The target was a phage gp6-like head-tail connector protein from Enterobacterales, possibly a single domain of it. The site was a helical surface that mixed aliphatic side chains with serines and other polar groups, and the binder was a nanobody of 114 residues.

Target sequence: MRTTRVTLRLSRAVSDVMLDDIKAIIPADALQVFINQLDETHYATLECIQTEQNCSLIASALVVWRLLGHIKSLTYRNGDVLRDVSDASQFQIFTMLRAPLTVLAVH

Starting binder: QVQLVESGGGLVQAGGSLRLSCAASGSTSGIDVMGWYRQAPGKQRELVAAIINGKVIAYADSVKGRFTLSRDNAKNTVYLQMNSLKPEDTAVYYCNVRGLGEYWGQGTQVTVSS

Here is the predicted structure of the unmutated complex.
């Protein structure tokens, strides 16, 4: 079976609040983290294996952090499709995270 | 389907402590997040604290340092230890679980008198 990955791009501000928690809740062998210290907007790039459990955990956590006001926007990209999904439900976020070649920017 | 059983609310004087508990039963394999919300009269329900797999991922700023959320994974039960209670903490406290579904407890009243 092919193993596909979702990409999360976190701003510096979001990373300061959330990055360590994401690393604690997702198995280390399912997550790769890349830091670009010169890019405040796309400071951290996370590549995560798109298992049902991983995507469910990420979606659940994002909703919690949005409720606390730590997330100002969510932007979905898949190929040429670019959408503001800041108000997406937890299930909609889960579904997007499961789609192949998804990039979700979290700012 | 998930059932939530809350306990531990009540009346307490300012500066006192209470411990809330919430046990989840039923189809619990789809639960990712467990936590507590509260709603004071005339206000919107607000998140108090949330935990994933034993890692607390959220506390409201107003409760940091006073409230501690913990989970007994074997029993699918979360506990909210509330110390140094203030009248502003008076609210109905609701247990919440979420994952592929979302479920709420019936609520338990916490009243903090001066």
């Amino acid at each position: 079976m092919r193993t596909t990955r979702v990409t999360l791009r976190l701003s510096r501000a979001v990373s300061d609040v959330m990055l360590d928690d994401i690393k604690a809740i997702i198995p280390a062998d399912a997550l790769q983290v890349f830091i670009n210290q010169l890019d405040e907007t796309h400071y951290a790039t996370l590549e995560c294996i798109q298992t049902e459990q991983n995507c469910s955990l990420i979606a659940s956590a994002l909703v919690v952090w949005r409720l606390l006001g730590h997330i100002k926007s969510l932007t979905y990209r898949n190929g040429d499709v670019l959408r503001d999904v800041s108000d997406a439900s937890q299930f909609q976020i889960f579904t997007m995270l499961r789609a192949p070649l998804t990039v979700l920017a979290v700012h | 389907q998930v059932q939530l059983v809350e306990s531990g609310g009540g009346l307490v004087q300012a500066g006192g402590s209470l411990r809330l508990s919430c046990a989840a039963s039923g189809s619990t394999s789809g639960i990712d997040v467990m936590g507590w919300y509260r709603q004071a009269p005339g206000k919107q329900r607000e998140l108090v604290a949330a935990i994933i797999n034993g890692k607390v991922i959220a506390y409201a700023d107003s409760v940091k340092g006073r409230f501690t959320l913990s989970r007994d994974n074997a029993k699918n039960t979360v506990y909210l230890q509330m110390n140094s209670l203030k009248p502003e903490d008076t609210a109905v406290y609701y247990c919440n679980v979420r994952g592929l579904g979302e479920y709420w407890g019936q609520g338990t009243q916490v009243t903090v008198s001066s």

All structures and binding outcomes here were predicted by computer, not measured. Residues are numbered sequentially along each chain, not by an antibody scheme. Each trial mutated the template, the best binder so far, beginning with the starting sequence.

## Trial 1: D32->E

Predicted binding after D32->E was worse than that of the template. In CDR1, D32 had hydrogen-bonded to target S56 and S60 and rested against both serines and L57. Glutamate kept the bonds but lost the packing at S60, while binder V33 and Y37 parted from target V64 and L67, respectively. The extra methylene may have held the surfaces apart.

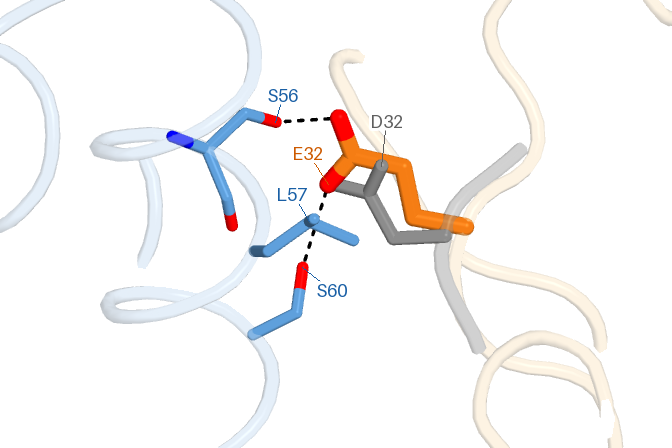
D32->E, with the old side chain gray, the new one orange, and target S56, L57 and S60 blue. Throughout, dashed lines are the polar contacts of just the one model drawn; a bond that most other predictions lack is treated as absent in the text.

## Trial 2: D32->L/A50->P/L100->N

Under D32->L/A50->P/L100->N, the modelled interface became far weaker. Leucine could not supply the hydrogen bonds of D32, and the other mutations altered nonpolar residues that had met target V64 (from A50) and F94 (from L100). No reliable pose emerged, and no single mutation could be blamed.

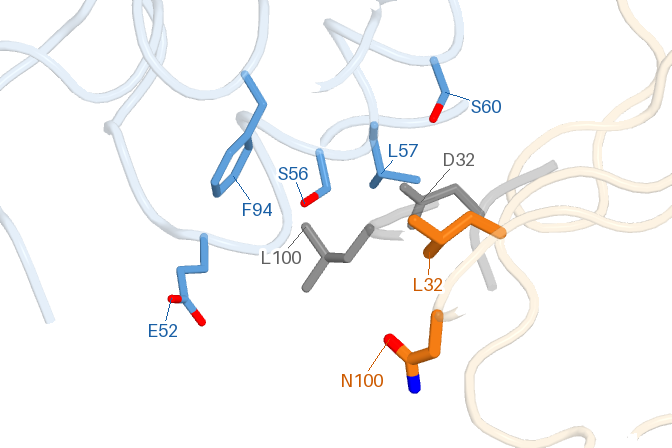
D32->L and L100->N with target E52, S56, L57, S60 and F94.

## Trial 3: V33->I

With V33->I, the binder was predicted to hold the target less firmly. Isoleucine touched target S60 and V64 as valine had, but its CDR1 neighbour D32 lost its packing against S60. There was apparently little room for another carbon.

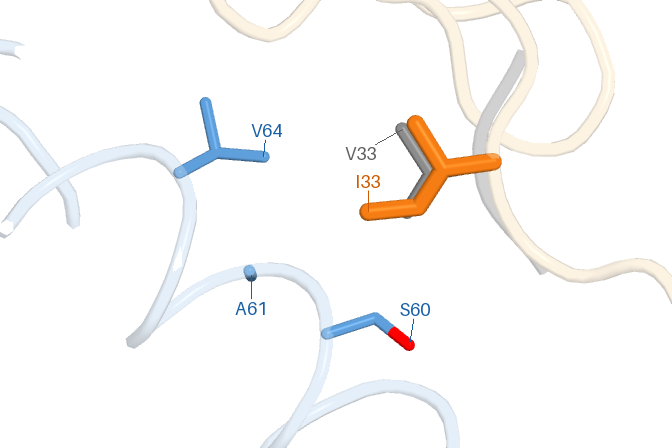
V33->I beside target S60, A61 and V64.

## Trial 4: G99->F

Carrying G99->F, the modelled complex appeared less stable than the template's. The backbone hydrogen bond from this CDR3 glycine to target Q90 disappeared, and the ring found no lasting partner. New contacts formed in CDR2, but CDR1 lost packing against target S60 and V64.

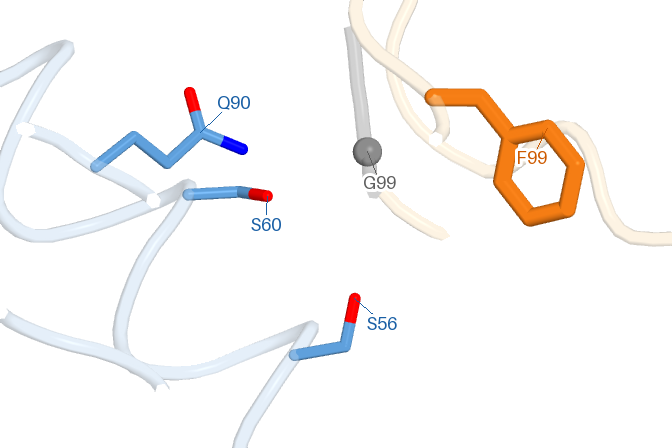
G99->F with target S56, S60 and Q90.

## Trial 5: D32->N/A58->S/Y59->W

The D32->N/A58->S/Y59->W variant was predicted to bind far more weakly than the template. It removed the charge facing the target serines, made a CDR2 contact with target L68 polar, and enlarged a residue that had only grazed that leucine. The binder could not be placed with confidence, leaving the cause unresolved.

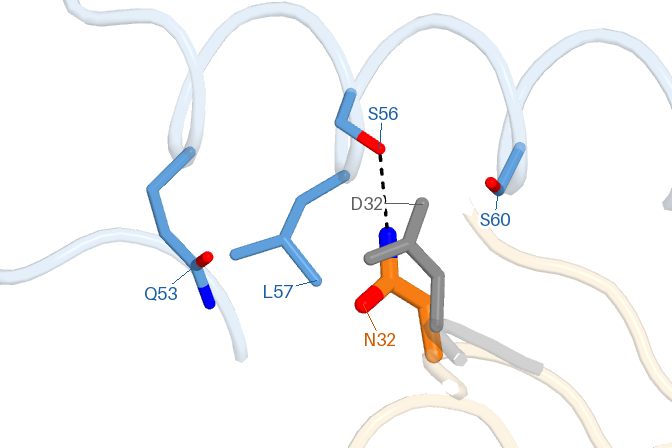
D32->N with target Q53, S56, L57 and S60.

## Trial 6: D32->E/I52->T/Y59->E

Computed binding after D32->E/I52->T/Y59->E fell below that of the template. This time E32 made neither serine hydrogen bond. In CDR2, T52 kept target I25 but lost A61, and E59 made no steady contact. D32->E had already been unfavorable alone, so the cost of the other two mutations was uncertain.

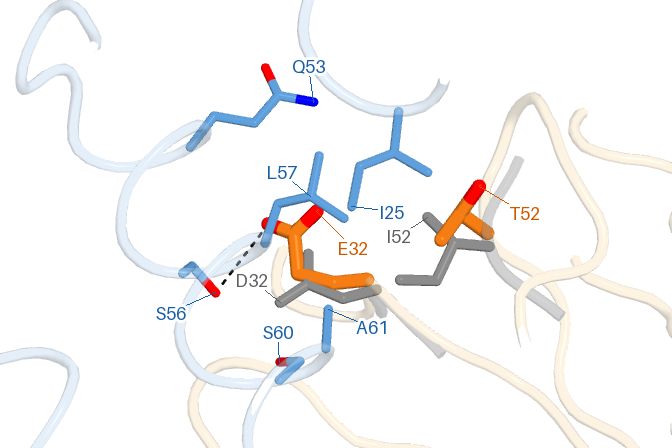
D32->E and I52->T with target I25, Q53, S56, L57, S60 and A61.

## Trial 7: I52->Q/K55->S/I57->N

Under I52->Q/K55->S/I57->N, the predicted interface weakened greatly. The two isoleucines had covered target I25, A61 and V64, and K55 had formed a salt bridge with target D21. Removing hydrophobic cover and a charge pair together plausibly undermined CDR2, though there was no dependable pose to confirm it.

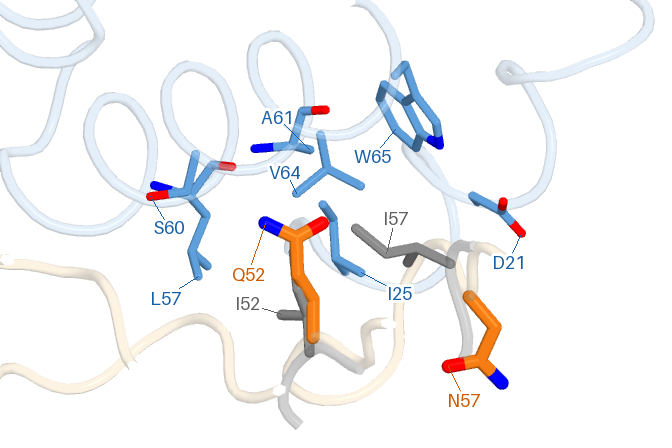
I57->N and I52->Q, laid onto the earlier design's pose, with target D21, I25, A61, V64 and W65.

## Trial 8: R98->F

With R98->F, the binder was predicted to hold the target more firmly, and it became the template. The CDR3 arginine had leaned on target Q90, whereas phenylalanine lay across target S60, V63 and V64. Binder G99 lost its hydrogen bond to Q90. An uncharged side chain probably suited this largely nonpolar patch better.

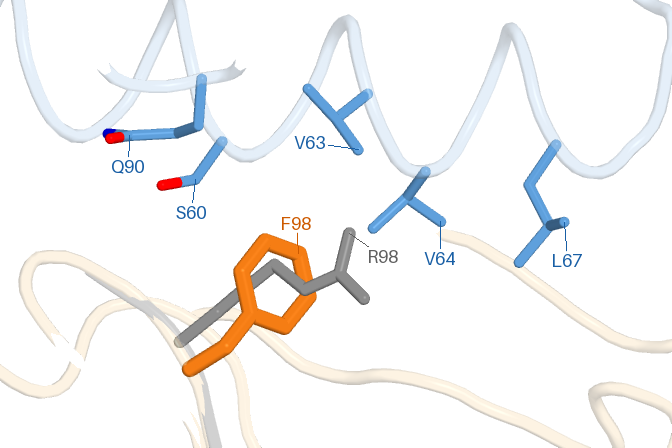
R98->F with target S60, V63, V64, L67 and Q90.

## Trial 9: D32->E

Carrying D32->E, the modelled complex appeared far less stable than that of the new template. As before, glutamate bonded to both target serines but stopped packing against S60, and binder Y37 left target L67. Preserving charge and hydrogen bonds seemed insufficient when the side chain was longer.

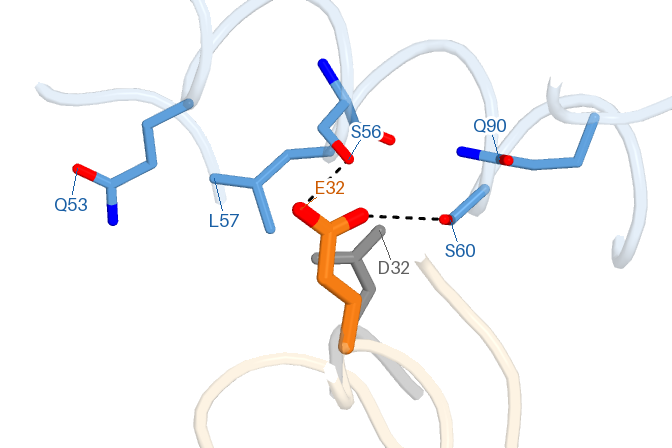
D32->E with target Q53, S56, L57, S60 and Q90.

## Trial 10: V33->W/V56->H/I57->H

The V33->W/V56->H/I57->H variant was expected to bind far more weakly than the template. The pose changed, with W33 meeting target D21 and I25 instead of S60 and V64. Binder H56 found no steady partner, and H57 only brushed target L68, giving up the isoleucine's contacts with A61, V64 and W65. The bulk of tryptophan may have forced the move, although it was not tested alone.

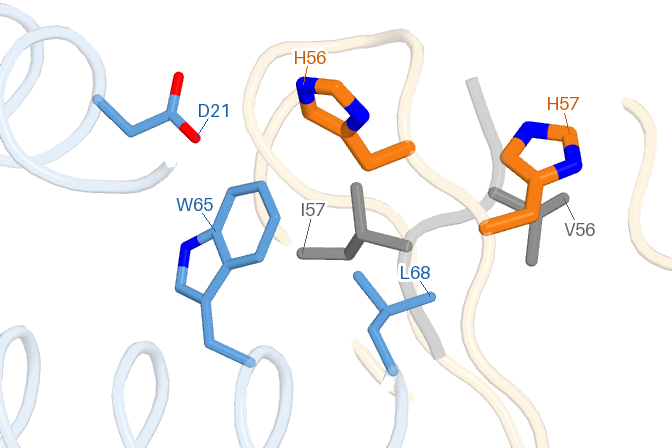
I57->H and V56->H, with the old binder laid onto the new pose, near target D21, W65 and L68.

## Trial 11: I57->Q/Y59->F/F98->Y

Predicted binding after I57->Q/Y59->F/F98->Y was far worse than that of the template. Q57 lost the isoleucine's packing and its backbone bond to target W65, while F59 still only grazed target L68. Y98 kept target V63 but exchanged S60 and V64 for L67. Despite gains elsewhere in CDR2, CDR1 lost packing at the serines, suggesting a disturbance across the interface.

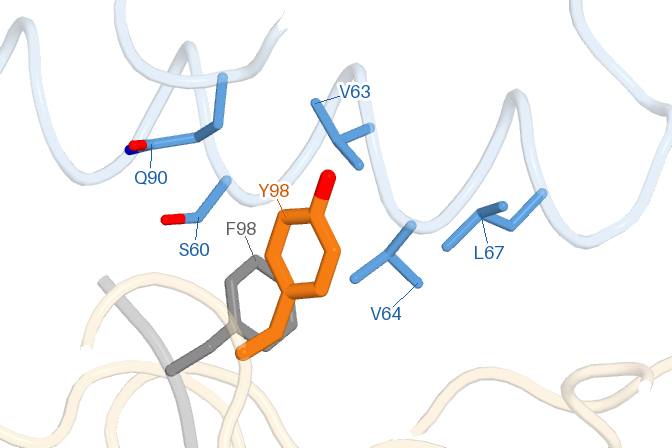
F98->Y with target S60, V63, V64, L67 and Q90.

## Trial 12: D32->N

Under D32->N, the computed interface became far weaker. Although close to aspartate in size, asparagine lost both serine hydrogen bonds and kept only target L57. The effect reached CDR2, where K55 lost packing and I57 lost its backbone bond to target W65. In this template, the carboxylate seemed to help seat both loops.

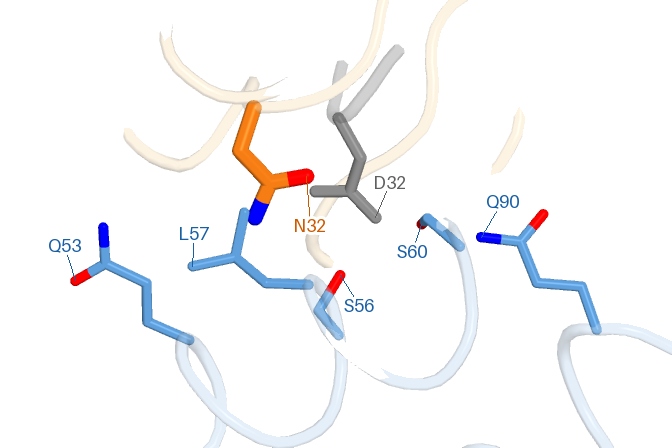
D32->N beside target Q53, S56, L57, S60 and Q90.

## Trial 13: D32->N/I57->P/A58->K

With D32->N/I57->P/A58->K, the binder was predicted to hold the target more firmly, and all three mutations joined F98 in the template. N32 now hydrogen-bonded to target S56 and S60 and to the S56 backbone. P57 made no lasting contact, but K58 lay against target V64 and took over the salt bridge to target D21 from binder K55. Binder I52 gained target V64, and binder N53 gained target I25 and L57.

Since D32->N alone had been strongly unfavorable, the CDR2 mutations probably reseated the binder in a way that suited the amide. Their separate contributions remained unknown.

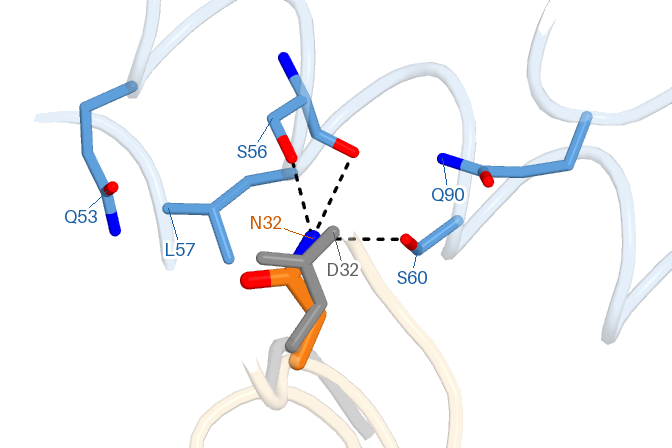
D32->N with target Q53, S56, L57, S60 and Q90.

## Trial 14: G99->R

Carrying G99->R, the modelled complex appeared less stable than the template's. Glycine had skimmed target S60 and Q90, arginine skimmed only Q90, and binder L100 gained target F94. These contacts did not explain the loss. With phenylalanine also unfavorable here, the loop may have depended on glycine's small size or backbone freedom.

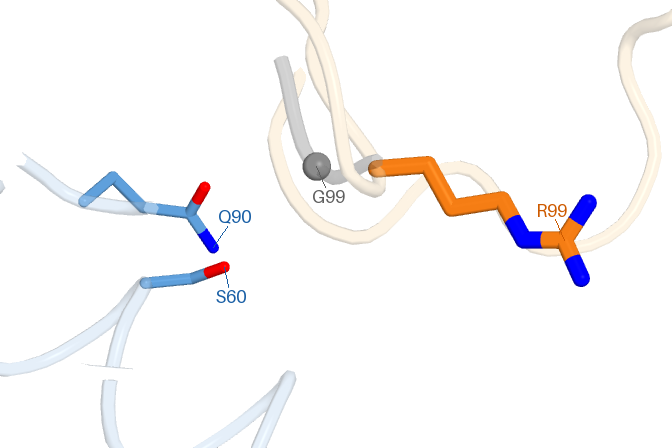
G99->R near target S60 and Q90.

## Trial 15: A50->L

The A50->L variant was predicted to bind about as strongly as the template, which was retained. Leucine met target V64 as alanine had, but binder F98 lost that valine and binder K58 lost packing against target D21. The added CDR2 bulk seemed to bring no net benefit.

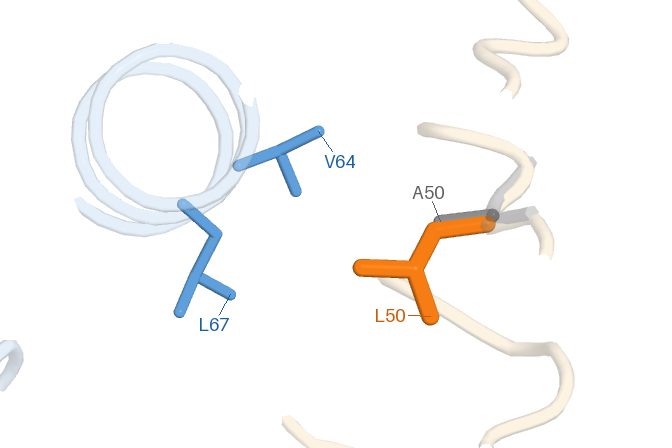
A50->L beside target V64 and L67.

## Trial 16: I31->F

Predicted binding after I31->F was on par with that of the template, and the mutation was not kept. Neither side chain at this CDR1 position engaged the target steadily. A new contact between binder L100 and target F94 brought no evident advantage.

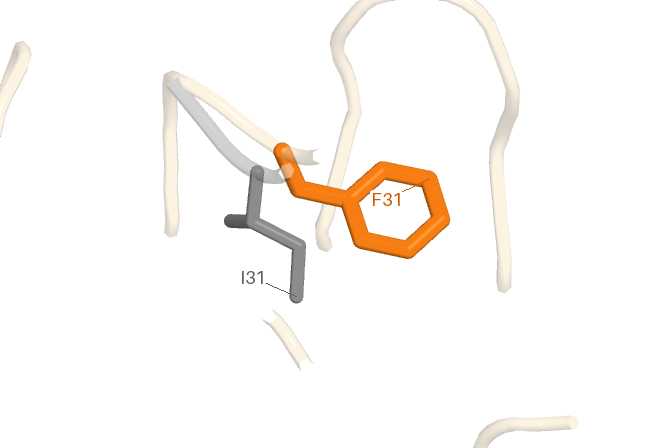
I31->F, with no target residue close enough to be drawn.

## Trial 17: K58->Y

Under K58->Y, the modelled interface became far weaker. Tyrosine hydrogen-bonded to target D21 and W65 and extended its packing to W65 and L68, but it could not form the salt bridge. Binder N32 and F98 also lost packing against target S60 and V64, respectively. The charge pair and the fit of the other loops probably mattered more than the ring's wider reach.

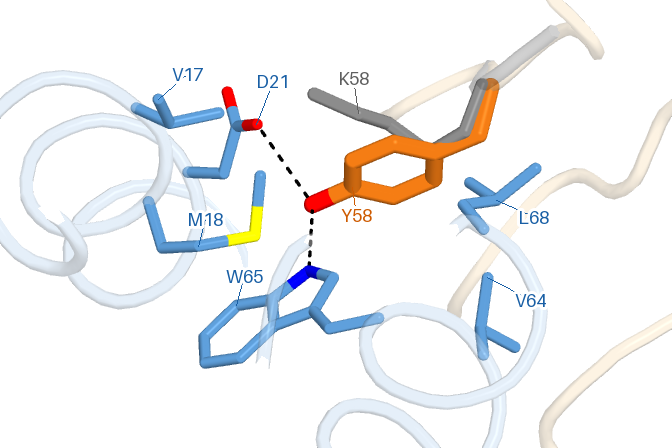
K58->Y with target V17, M18, D21, V64, W65 and L68.

## Trial 18: F98->T

With F98->T, the binder was predicted to hold the target about as firmly, and the template stayed unchanged. Phenylalanine had covered target S60, V63, V64 and Q90, whereas threonine merely brushed Q90, so the contacts did not account for the result. The earlier gain may have come partly from removing arginine, or the ring may have mattered less once CDR2 had changed.

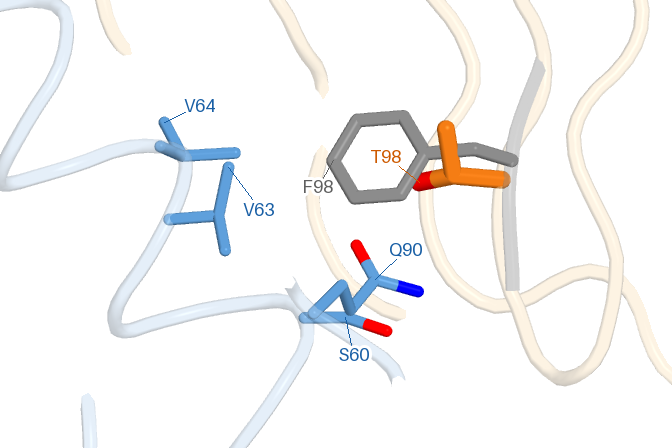
F98->T with target S60, V63, V64 and Q90.

## The resulting binder

The best design came from trial 13 and carried D32->N/I57->P/A58->K/R98->F. Its predicted binding was far better than that of the starting binder, and its interface was modelled with confidence.

Final binder: QVQLVESGGGLVQAGGSLRLSCAASGSTSGINVMGWYRQAPGKQRELVAAIINGKVPKYADSVKGRFTLSRDNAKNTVYLQMNSLKPEDTAVYYCNVFGLGEYWGQGTQVTVSS

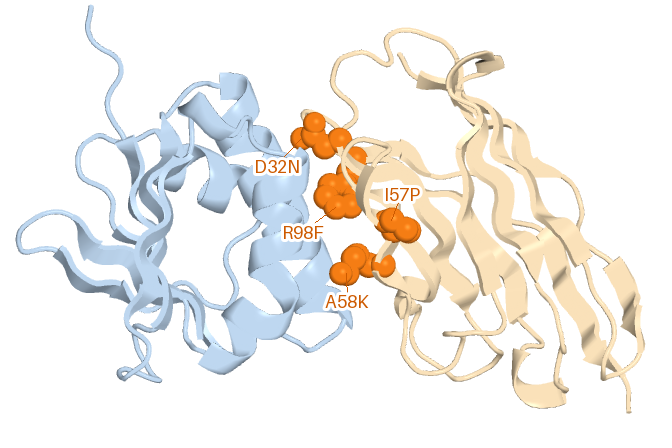
The whole final complex, with the target pale blue, the binder pale orange and the side chains that differ from the start as orange spheres.

The predictions favored two polar anchors around a nonpolar centre. One was a short hydrogen-bonding side chain at binder position 32, facing target S56 and S60: aspartate with the original CDR2, or asparagine when accompanied by P57 and K58. The other was a lysine paired with target D21, supplied finally from position 58. Binder V33, A50, I52 and F98 gathered around target V64, while framework L47 covered target L67 and L68. At position 98, phenylalanine was preferred to arginine, although threonine served about as well in the final setting.

The predictions disfavored glutamate at binder position 32, enlarging V33 or G99, and exchanging K58 for tyrosine. Combinations that made I52 or I57 polar also fared poorly, and extra bulk at positions 31 or 50 gained nothing. Overall, they favored side chains that let the loops sit against the helices together over those that simply reached more of the target.